# Refining a nanobody against a sigma-70 domain

The target is a sigma-70 region 4 type 2 sequence from Sporomusaceae: MITVRETKFDEYQYEEIANAIKQYQQVRSSLEYITTRLDRIGKTGARTAKEDLLCILVDIDQGIKCLTPRQKKVIVLLTQGYQYEEISAILGISSATAASHACQAFTRLTDYLNQRSKSIH

The starting nanobody is: QVQLVESGGGSVQAGGSLRLSCVASGDISSIDTMGWFRQAPGKEREGVAALNSDGGPTYYADSVKGRFTVSLDNAKNTVYLQMNSLKPEDTALYYCAAFVIRDYSDGGLPVRSYWGQGTQVTVSA

In silico complex, binder last:
Amino acid sequence: MITVRETKFDEYQYEEIANAIKQYQQVRSSLEYITTRLDRIGKTGARTAKEDLLCILVDIDQGIKCLTPRQKKVIVLLTQGYQYEEISAILGISSATAASHACQAFTRLTDYLNQRSKSIH
Amino acid sequence: QVQLVESGGGSVQAGGSLRLSCVASGDISSIDTMGWFRQAPGKEREGVAALNSDGGPTYYADSVKGRFTVSLDNAKNTVYLQMNSLKPEDTALYYCAAFVIRDYSDGGLPVRSYWGQGTQVTVSA
């Protein structure tokens, strides 16, 4: 018998995933800064923040692998810091099409991450 | 591996013309998109014009439509940007870029980019 009533806390929200993708490089850079500072000053509380950020990045990286080819192309370019107008130029698609793929990808990533959170309990 | 070298930048008065060139070398047969990007001081980089080899349309930013033309000379492996009716707002560092777009199911990167060093374009009033 399997029950999941104990894993009812913070689910990822679509907006959190969308923002993390759009700021992927900034989030990754912050982890490098946090690690460097912790090594210098003998950190304690920042380990918890670092672990949370690492889990989010690892989960996002895994979820990207499960996207459709069209969704993956748009998401990877977003994680590399490209704006939608640039993505339109790179992929030869309209901005509306790029935004549609992105929205579909954010939904799929959010669902993926929330399924993994339940499984890890 | 792809290498890109830009040339043709310089200073010109408003209303003038310049032609930028970008010579591609290396594994150029795998390139799916070549194009021009620009970045003015204090502004984000933006796409200017691009050619997509998969049959997609030529891309132009709204701010340059009707004034700029991107073209390819396959014999010279060279992409051009013809810039006419230049405005001071066109002042920027112009980069050539090439993109290899792949539909990998094996978890590899779906897009790889290659960039030139950039060529400065300055348009005086």
């Amino acid at each position: 018998m399997i029950t999941v009533r104990e894993t009812k806390f913070d689910e990822y929200q679509y907006e959190e995933i969308a923002n993390a993708i759009k700021q992927y490089q900034q989030v990754r850079s912050s982890l490098e800064y946090i690690t460097t500072r912790l090594d210098r000053i003998g950190k304690t509380g920042a380990r918890t923040a670092k672990e949370d950020l690492l889990c989010i990045l690892v989960d996002i990286d895994q979820g990207i692998k499960c996207l459709t080819p069209r969704q993956k192309k748009v998401i990877v370019l977003l994680t590399q810091g490209y704006q939608y107008e640039e993505i339109s130029a790179i992929l030869g698609i309209s901005s509306a099409t790029a935004a549609s793929h992105a929205c579909q990808a954010f939904t799929r990533l959010t669902d993926y991450l929330n399924q993994r959170s339940k499984s890890i309990h | 591996q792809v290498q890109l070298v830009e040339s043709g930048g310089g200073s010109v008065q408003a209303g003038g013309s310049l032609r930028l060139s970008c010579v591609a070398s290396g594994d150029i047969s795998s390139i799916d998109t070549m194009g021009w990007f620009r970045q003015a001081p204090g502004k984000e980089r933006e796409g200017v014009a691009a050619l997509n080899s998969d049959g997609g349309p030529t891309y132009y930013a709204d701010s340059v439509k009707g004034r700029f033309t991107v073209s390819l000379d396959n014999a010279k492996n060279t992409v051009y940007l013809q810039m006419n009716s230049l405005k001071p707002e066109d002042t920027a560092l112009y980069y050539c870029a090439a993109f290899v777009i792949r539909d990998y199911s094996d978890g590899g990167l779906p897009v790889r980019s290659y960039w030139g060093q950039g060529t400065q374009v300055t348009v005086s009033a």

Numbering runs sequentially along each chain, without an antibody scheme. Structures and outcomes alike are computed, so every statement about binding is a prediction from a modelled interface.

The nanobody sits on a mostly helical patch. In CDR3, Phe99 rests against target Tyr82 and Ile90, while Ile101, Pro110 and Val111 gather around target Lys73. Thr33 in CDR1 hydrogen-bonds to the backbone of target Ile90, and Ala50 and Tyr59 in CDR2 cover target Ala89. From the framework, Phe37 meets target Glu86 and Ile90, Arg45 forms a salt bridge with that glutamate, and Trp115 lies against target Tyr82.

Each round modifies the baseline, the best design so far, and is compared with it.

## Round 1: S113Y

Ser113 in CDR3, which only grazes target Tyr82, becomes tyrosine. Computed binding goes down sharply, and no reliable pose emerges. The large ring may not fit at this edge of the interface.

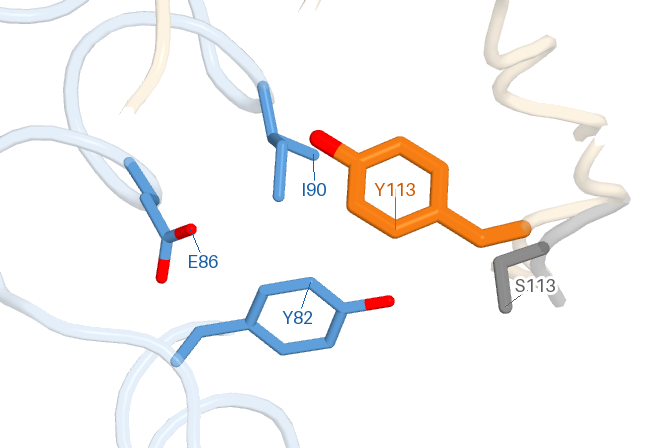
S113Y overlaid on the earlier pose, with the old side chain gray, the new one orange, and target Tyr82, Glu86 and Ile90 blue. These views use one predicted model apiece and draw its polar contacts as dashes; a bond that most other predictions lack is treated as absent in the text.

## Round 2: P57L/F99I

Pro57 in CDR2 brushes target Gly92, and Phe99 contacts target Tyr82 and Ile90. With leucine and isoleucine in their places, computed binding falls steeply. The pose is uncertain, and either a changed CDR2 shape or the lost ring could be responsible.

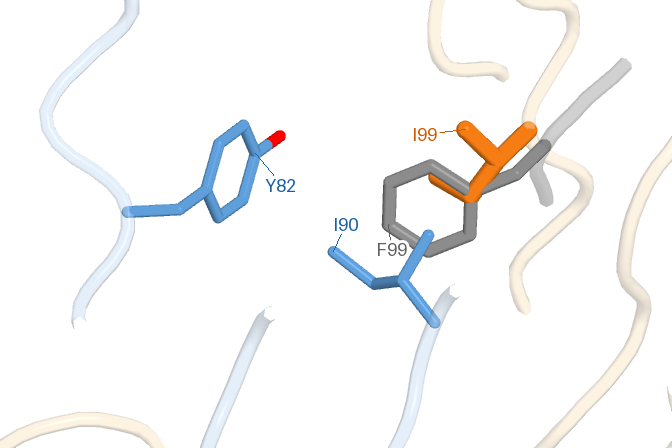
F99I beside target Tyr82 and Ile90.

## Round 3: F99N

Asparagine replaces the Phe99 ring that lies against target Tyr82 and Ile90. Computed binding goes far down, leaving no dependable pose. A small polar amide is probably a poor partner for these largely nonpolar side chains.

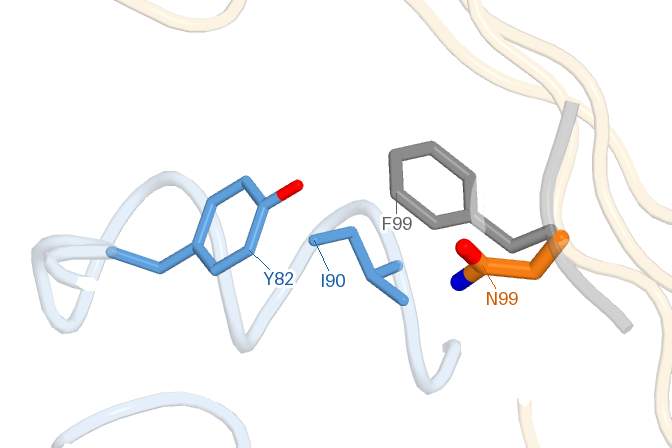
F99N overlaid on the earlier pose, with target Tyr82 and Ile90.

## Round 4: G108D/S113G

In CDR3, Gly108, with no steady target contact, becomes aspartate, and Ser113, grazing target Tyr82, becomes glycine. Computed binding goes up, and both substitutions enter the baseline.

Neither new residue holds a target contact, but binder Trp115 gains a hydrogen bond to target Tyr82. The benefit may come indirectly through loop shape, and cannot be assigned to either substitution alone.

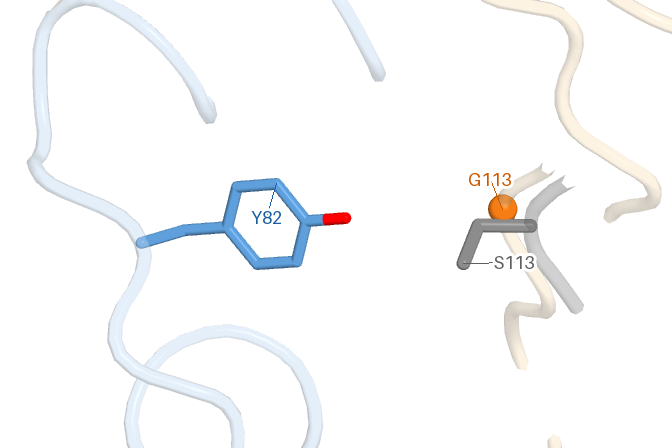
S113G near target Tyr82.

## Round 5: F99T

Phe99, which contacts target Ile90 in this baseline, becomes threonine. The result is a large drop in computed binding, with the nanobody's placement unresolved. Like asparagine, threonine seems too short and polar to cover the isoleucine.

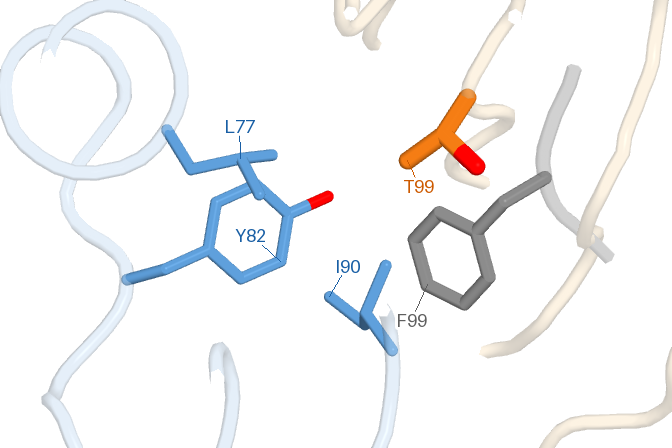
F99T with target Leu77, Tyr82 and Ile90.

## Round 6: Y59K/F99Y

Lysine replaces Tyr59, which now lies over target Ser88 and Ala89, and Phe99 gains a hydroxyl beside target Ile90. Computed binding goes down heavily. Without a trustworthy pose, this round alone cannot separate the two effects.

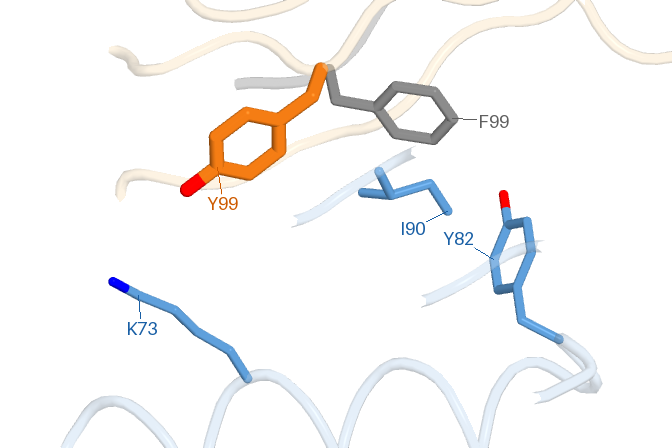
F99Y overlaid on the earlier pose, with target Lys73, Tyr82 and Ile90.

## Round 7: Y59K

Only Tyr59, over target Ser88 and Ala89, changes to lysine. Computed binding goes down.

Lys59 hydrogen-bonds to target Ser88, but binder Phe37 and Arg45 lose their packing against target Ala89 and Glu86, respectively. The polar contact apparently does not make up for a broad ring. The loss is smaller than in round 6, suggesting that the hydroxyl at binder position 99 does harm of its own.

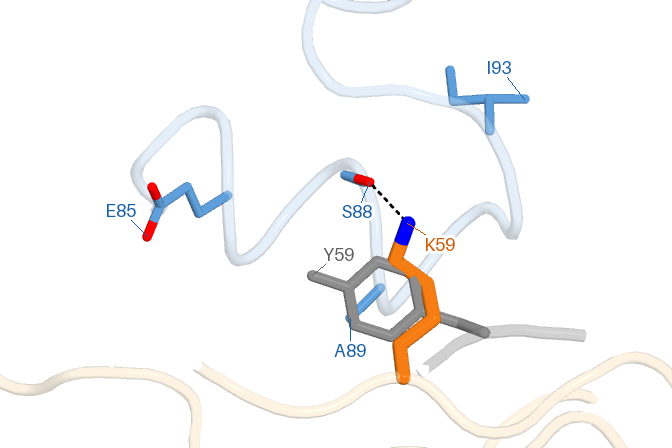
Y59K with target Glu85, Ser88, Ala89 and Ile93.

## Round 8: V111I

Val111 in CDR3, tucked against target Lys73 and Leu77, grows by one carbon to isoleucine. This time computed binding goes up, and Ile111 is carried forward.

Ile111 keeps those contacts and adds a backbone hydrogen bond to target Gln80. Framework Gly47 gains a backbone-to-backbone hydrogen bond with target Glu85, although binder Asp103 loses a salt bridge to target Lys73. The larger nonpolar side chain probably fills the space against the helix better, shifting how the nanobody sits.

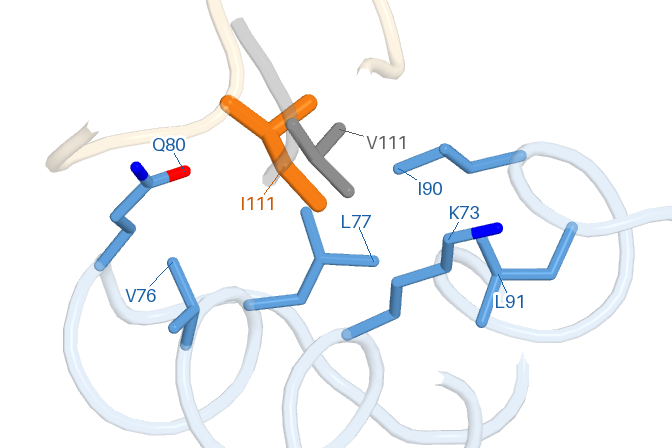
V111I among target Lys73, Val76, Leu77 and Gln80.

## Round 9: F99Y/D106N

Phe99, against target Tyr82 and Ile90, becomes tyrosine, while CDR3 Asp106, against target Lys65, becomes asparagine. Computed binding drops a long way, and no clear pose is found. Burying a hydroxyl may be costly, as may removing a negative charge beside a lysine.

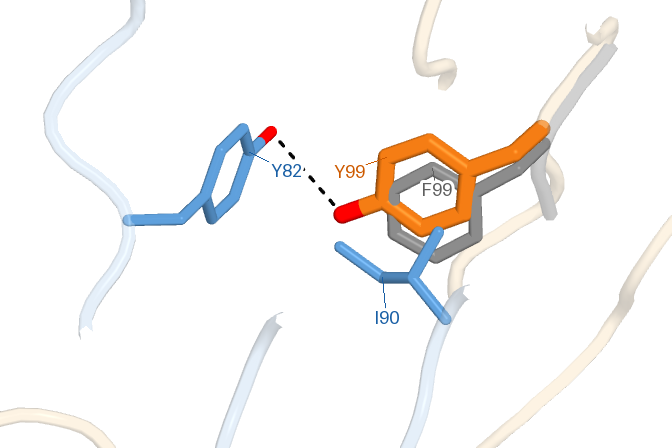
F99Y beside target Tyr82 and Ile90.

## Round 10: T58K/F99L

Thr58 in CDR2, lightly touching target Gly92, becomes lysine, and leucine replaces Phe99 against target Tyr82 and Ile90. Computed binding goes down sharply, with no settled pose. Leucine is nonpolar but lacks a flat aromatic face, which may matter, though the lysine could also contribute.

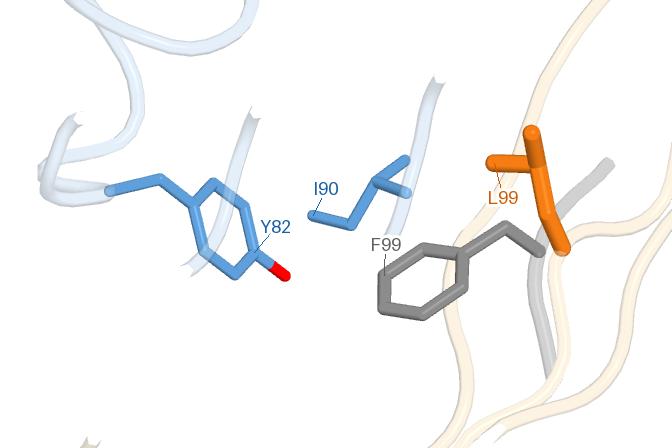
F99L overlaid on the earlier pose, with target Tyr82 and Ile90.

## Round 11: D103E/L109V

In CDR3, Asp103 and Leu109 make only glancing contact with target Pro69 and Val76, respectively. When they become glutamate and valine, computed binding goes up, and the pair joins the baseline.

Glu103 lies against target Lys73 and forms a salt bridge with it, plausibly thanks to its longer reach. At target Lys72, Val109 adds packing and binder Gly107 gains a backbone hydrogen bond, while binder Tyr104 loses contact. Either substitution, or both, could account for the gain.

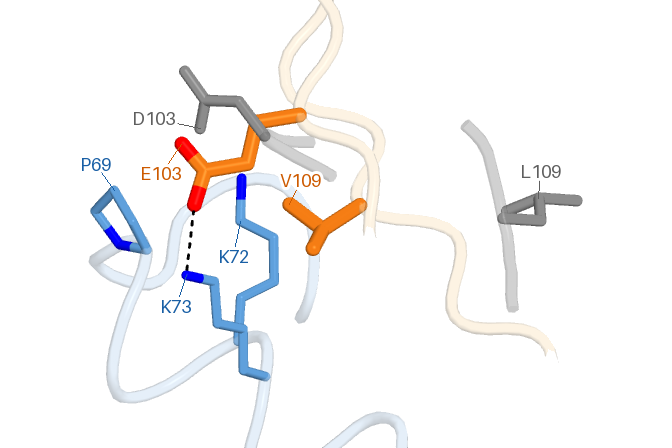
D103E/L109V with target Pro69, Lys72 and Lys73, the old binder overlaid on the new pose.

## Round 12: Y59G

Glycine removes the Tyr59 side chain covering target Ser88 and Ala89. Computed binding falls steeply, and the pose becomes unreliable. Lost packing is the likely cause, perhaps compounded by a looser backbone.

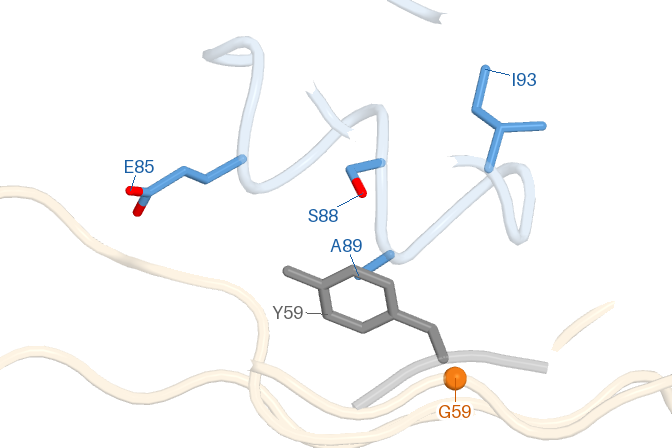
Y59G with target Glu85, Ser88, Ala89 and Ile93.

## Round 13: T33K/Y59S

Thr33, which touches target Ile90 and hydrogen-bonds to its backbone, becomes lysine. Tyr59, over target Ser88 and Ala89, becomes serine. Together they send computed binding far down, without a credible pose. Lysine may crowd a close contact, and serine probably covers too little surface.

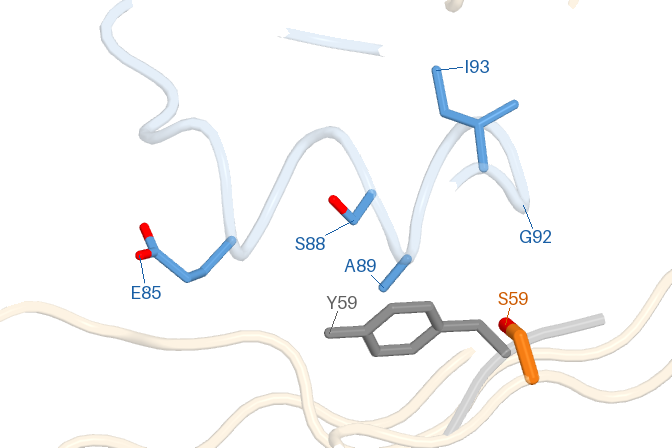
Y59S overlaid on the earlier pose, with target Glu85, Ser88 and Ala89.

## Round 14: T58V/F99M

Valine replaces Thr58 at the fringe of target Gly92, and methionine replaces Phe99 against target Tyr82 and Ile90. Computed binding goes down by a wide margin, and the placement is uncertain. A flexible chain may substitute poorly for a rigid ring, although methionine is not tested alone.

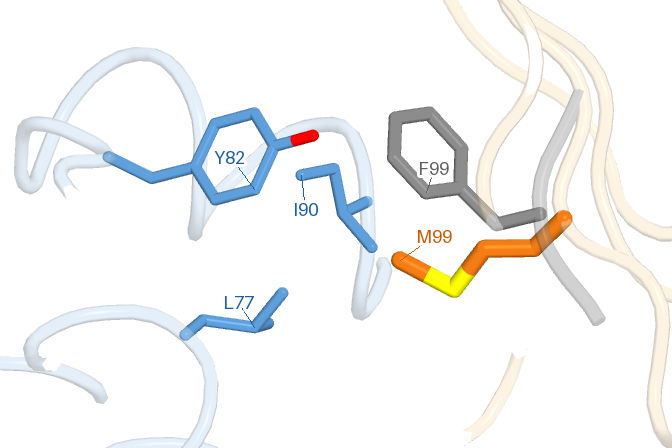
F99M overlaid on the earlier pose, with target Leu77, Tyr82 and Ile90.

## Round 15: I101Y/I111Q

Ile101, against target Lys73, becomes tyrosine. Glutamine replaces Ile111, which contacts target Lys73, Val76 and Leu77 and hydrogen-bonds through its backbone to target Gln80. Computed binding drops sharply.

Tyr101 holds no steady contact, and Gln111 only skims target Gln80. Binder Tyr104 and Val109 now reach target Val76, but the Thr33 and Gly107 hydrogen bonds and the Glu103 salt bridge disappear. Losing nonpolar packing along the helix probably unseats the loop, though the two substitutions' shares are unknown.

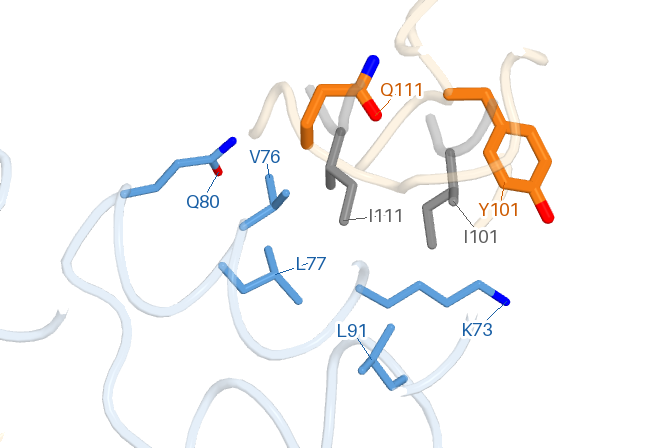
I101Y/I111Q with target Lys73, Val76, Leu77, Gln80 and Leu91.

## The final design: D103E/G108D/L109V/V111I/S113G

The best design is the baseline from round 11, with computed binding far above the start and a confidently predicted interface.

Its sequence is: QVQLVESGGGSVQAGGSLRLSCVASGDISSIDTMGWFRQAPGKEREGVAALNSDGGPTYYADSVKGRFTVSLDNAKNTVYLQMNSLKPEDTALYYCAAFVIREYSDGDVPIRGYWGQGTQVTVSA

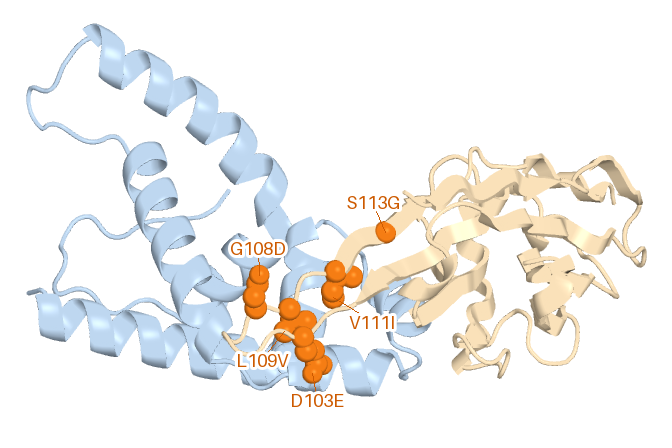
The final complex, with the target pale blue, the binder pale orange and side chains that differ from the start as orange spheres.

## What this target wants

The predictions favor phenylalanine at binder position 99, against target Tyr82 and Ile90, and tyrosine at 59, over target Ser88 and Ala89. Every variant replacing either ring fares worse, although several carry a second substitution.

Along the target helix from Lys72 to Leu77, they favor branched nonpolar side chains at binder positions 101 and 111, with isoleucine preferred to valine at 111. Glu103, which reaches target Lys73, is favored together with Val109, as is Gly113 together with Asp108. The best design also retains Thr33 at target Ile90, framework Phe37 and Arg45 at target Glu86, and Trp115 at target Tyr82.

The predictions argue against small or polar replacements at binder position 99, removing the ring at 59, a bulky ring at 113, and trading both isoleucines at 101 and 111 for more polar side chains.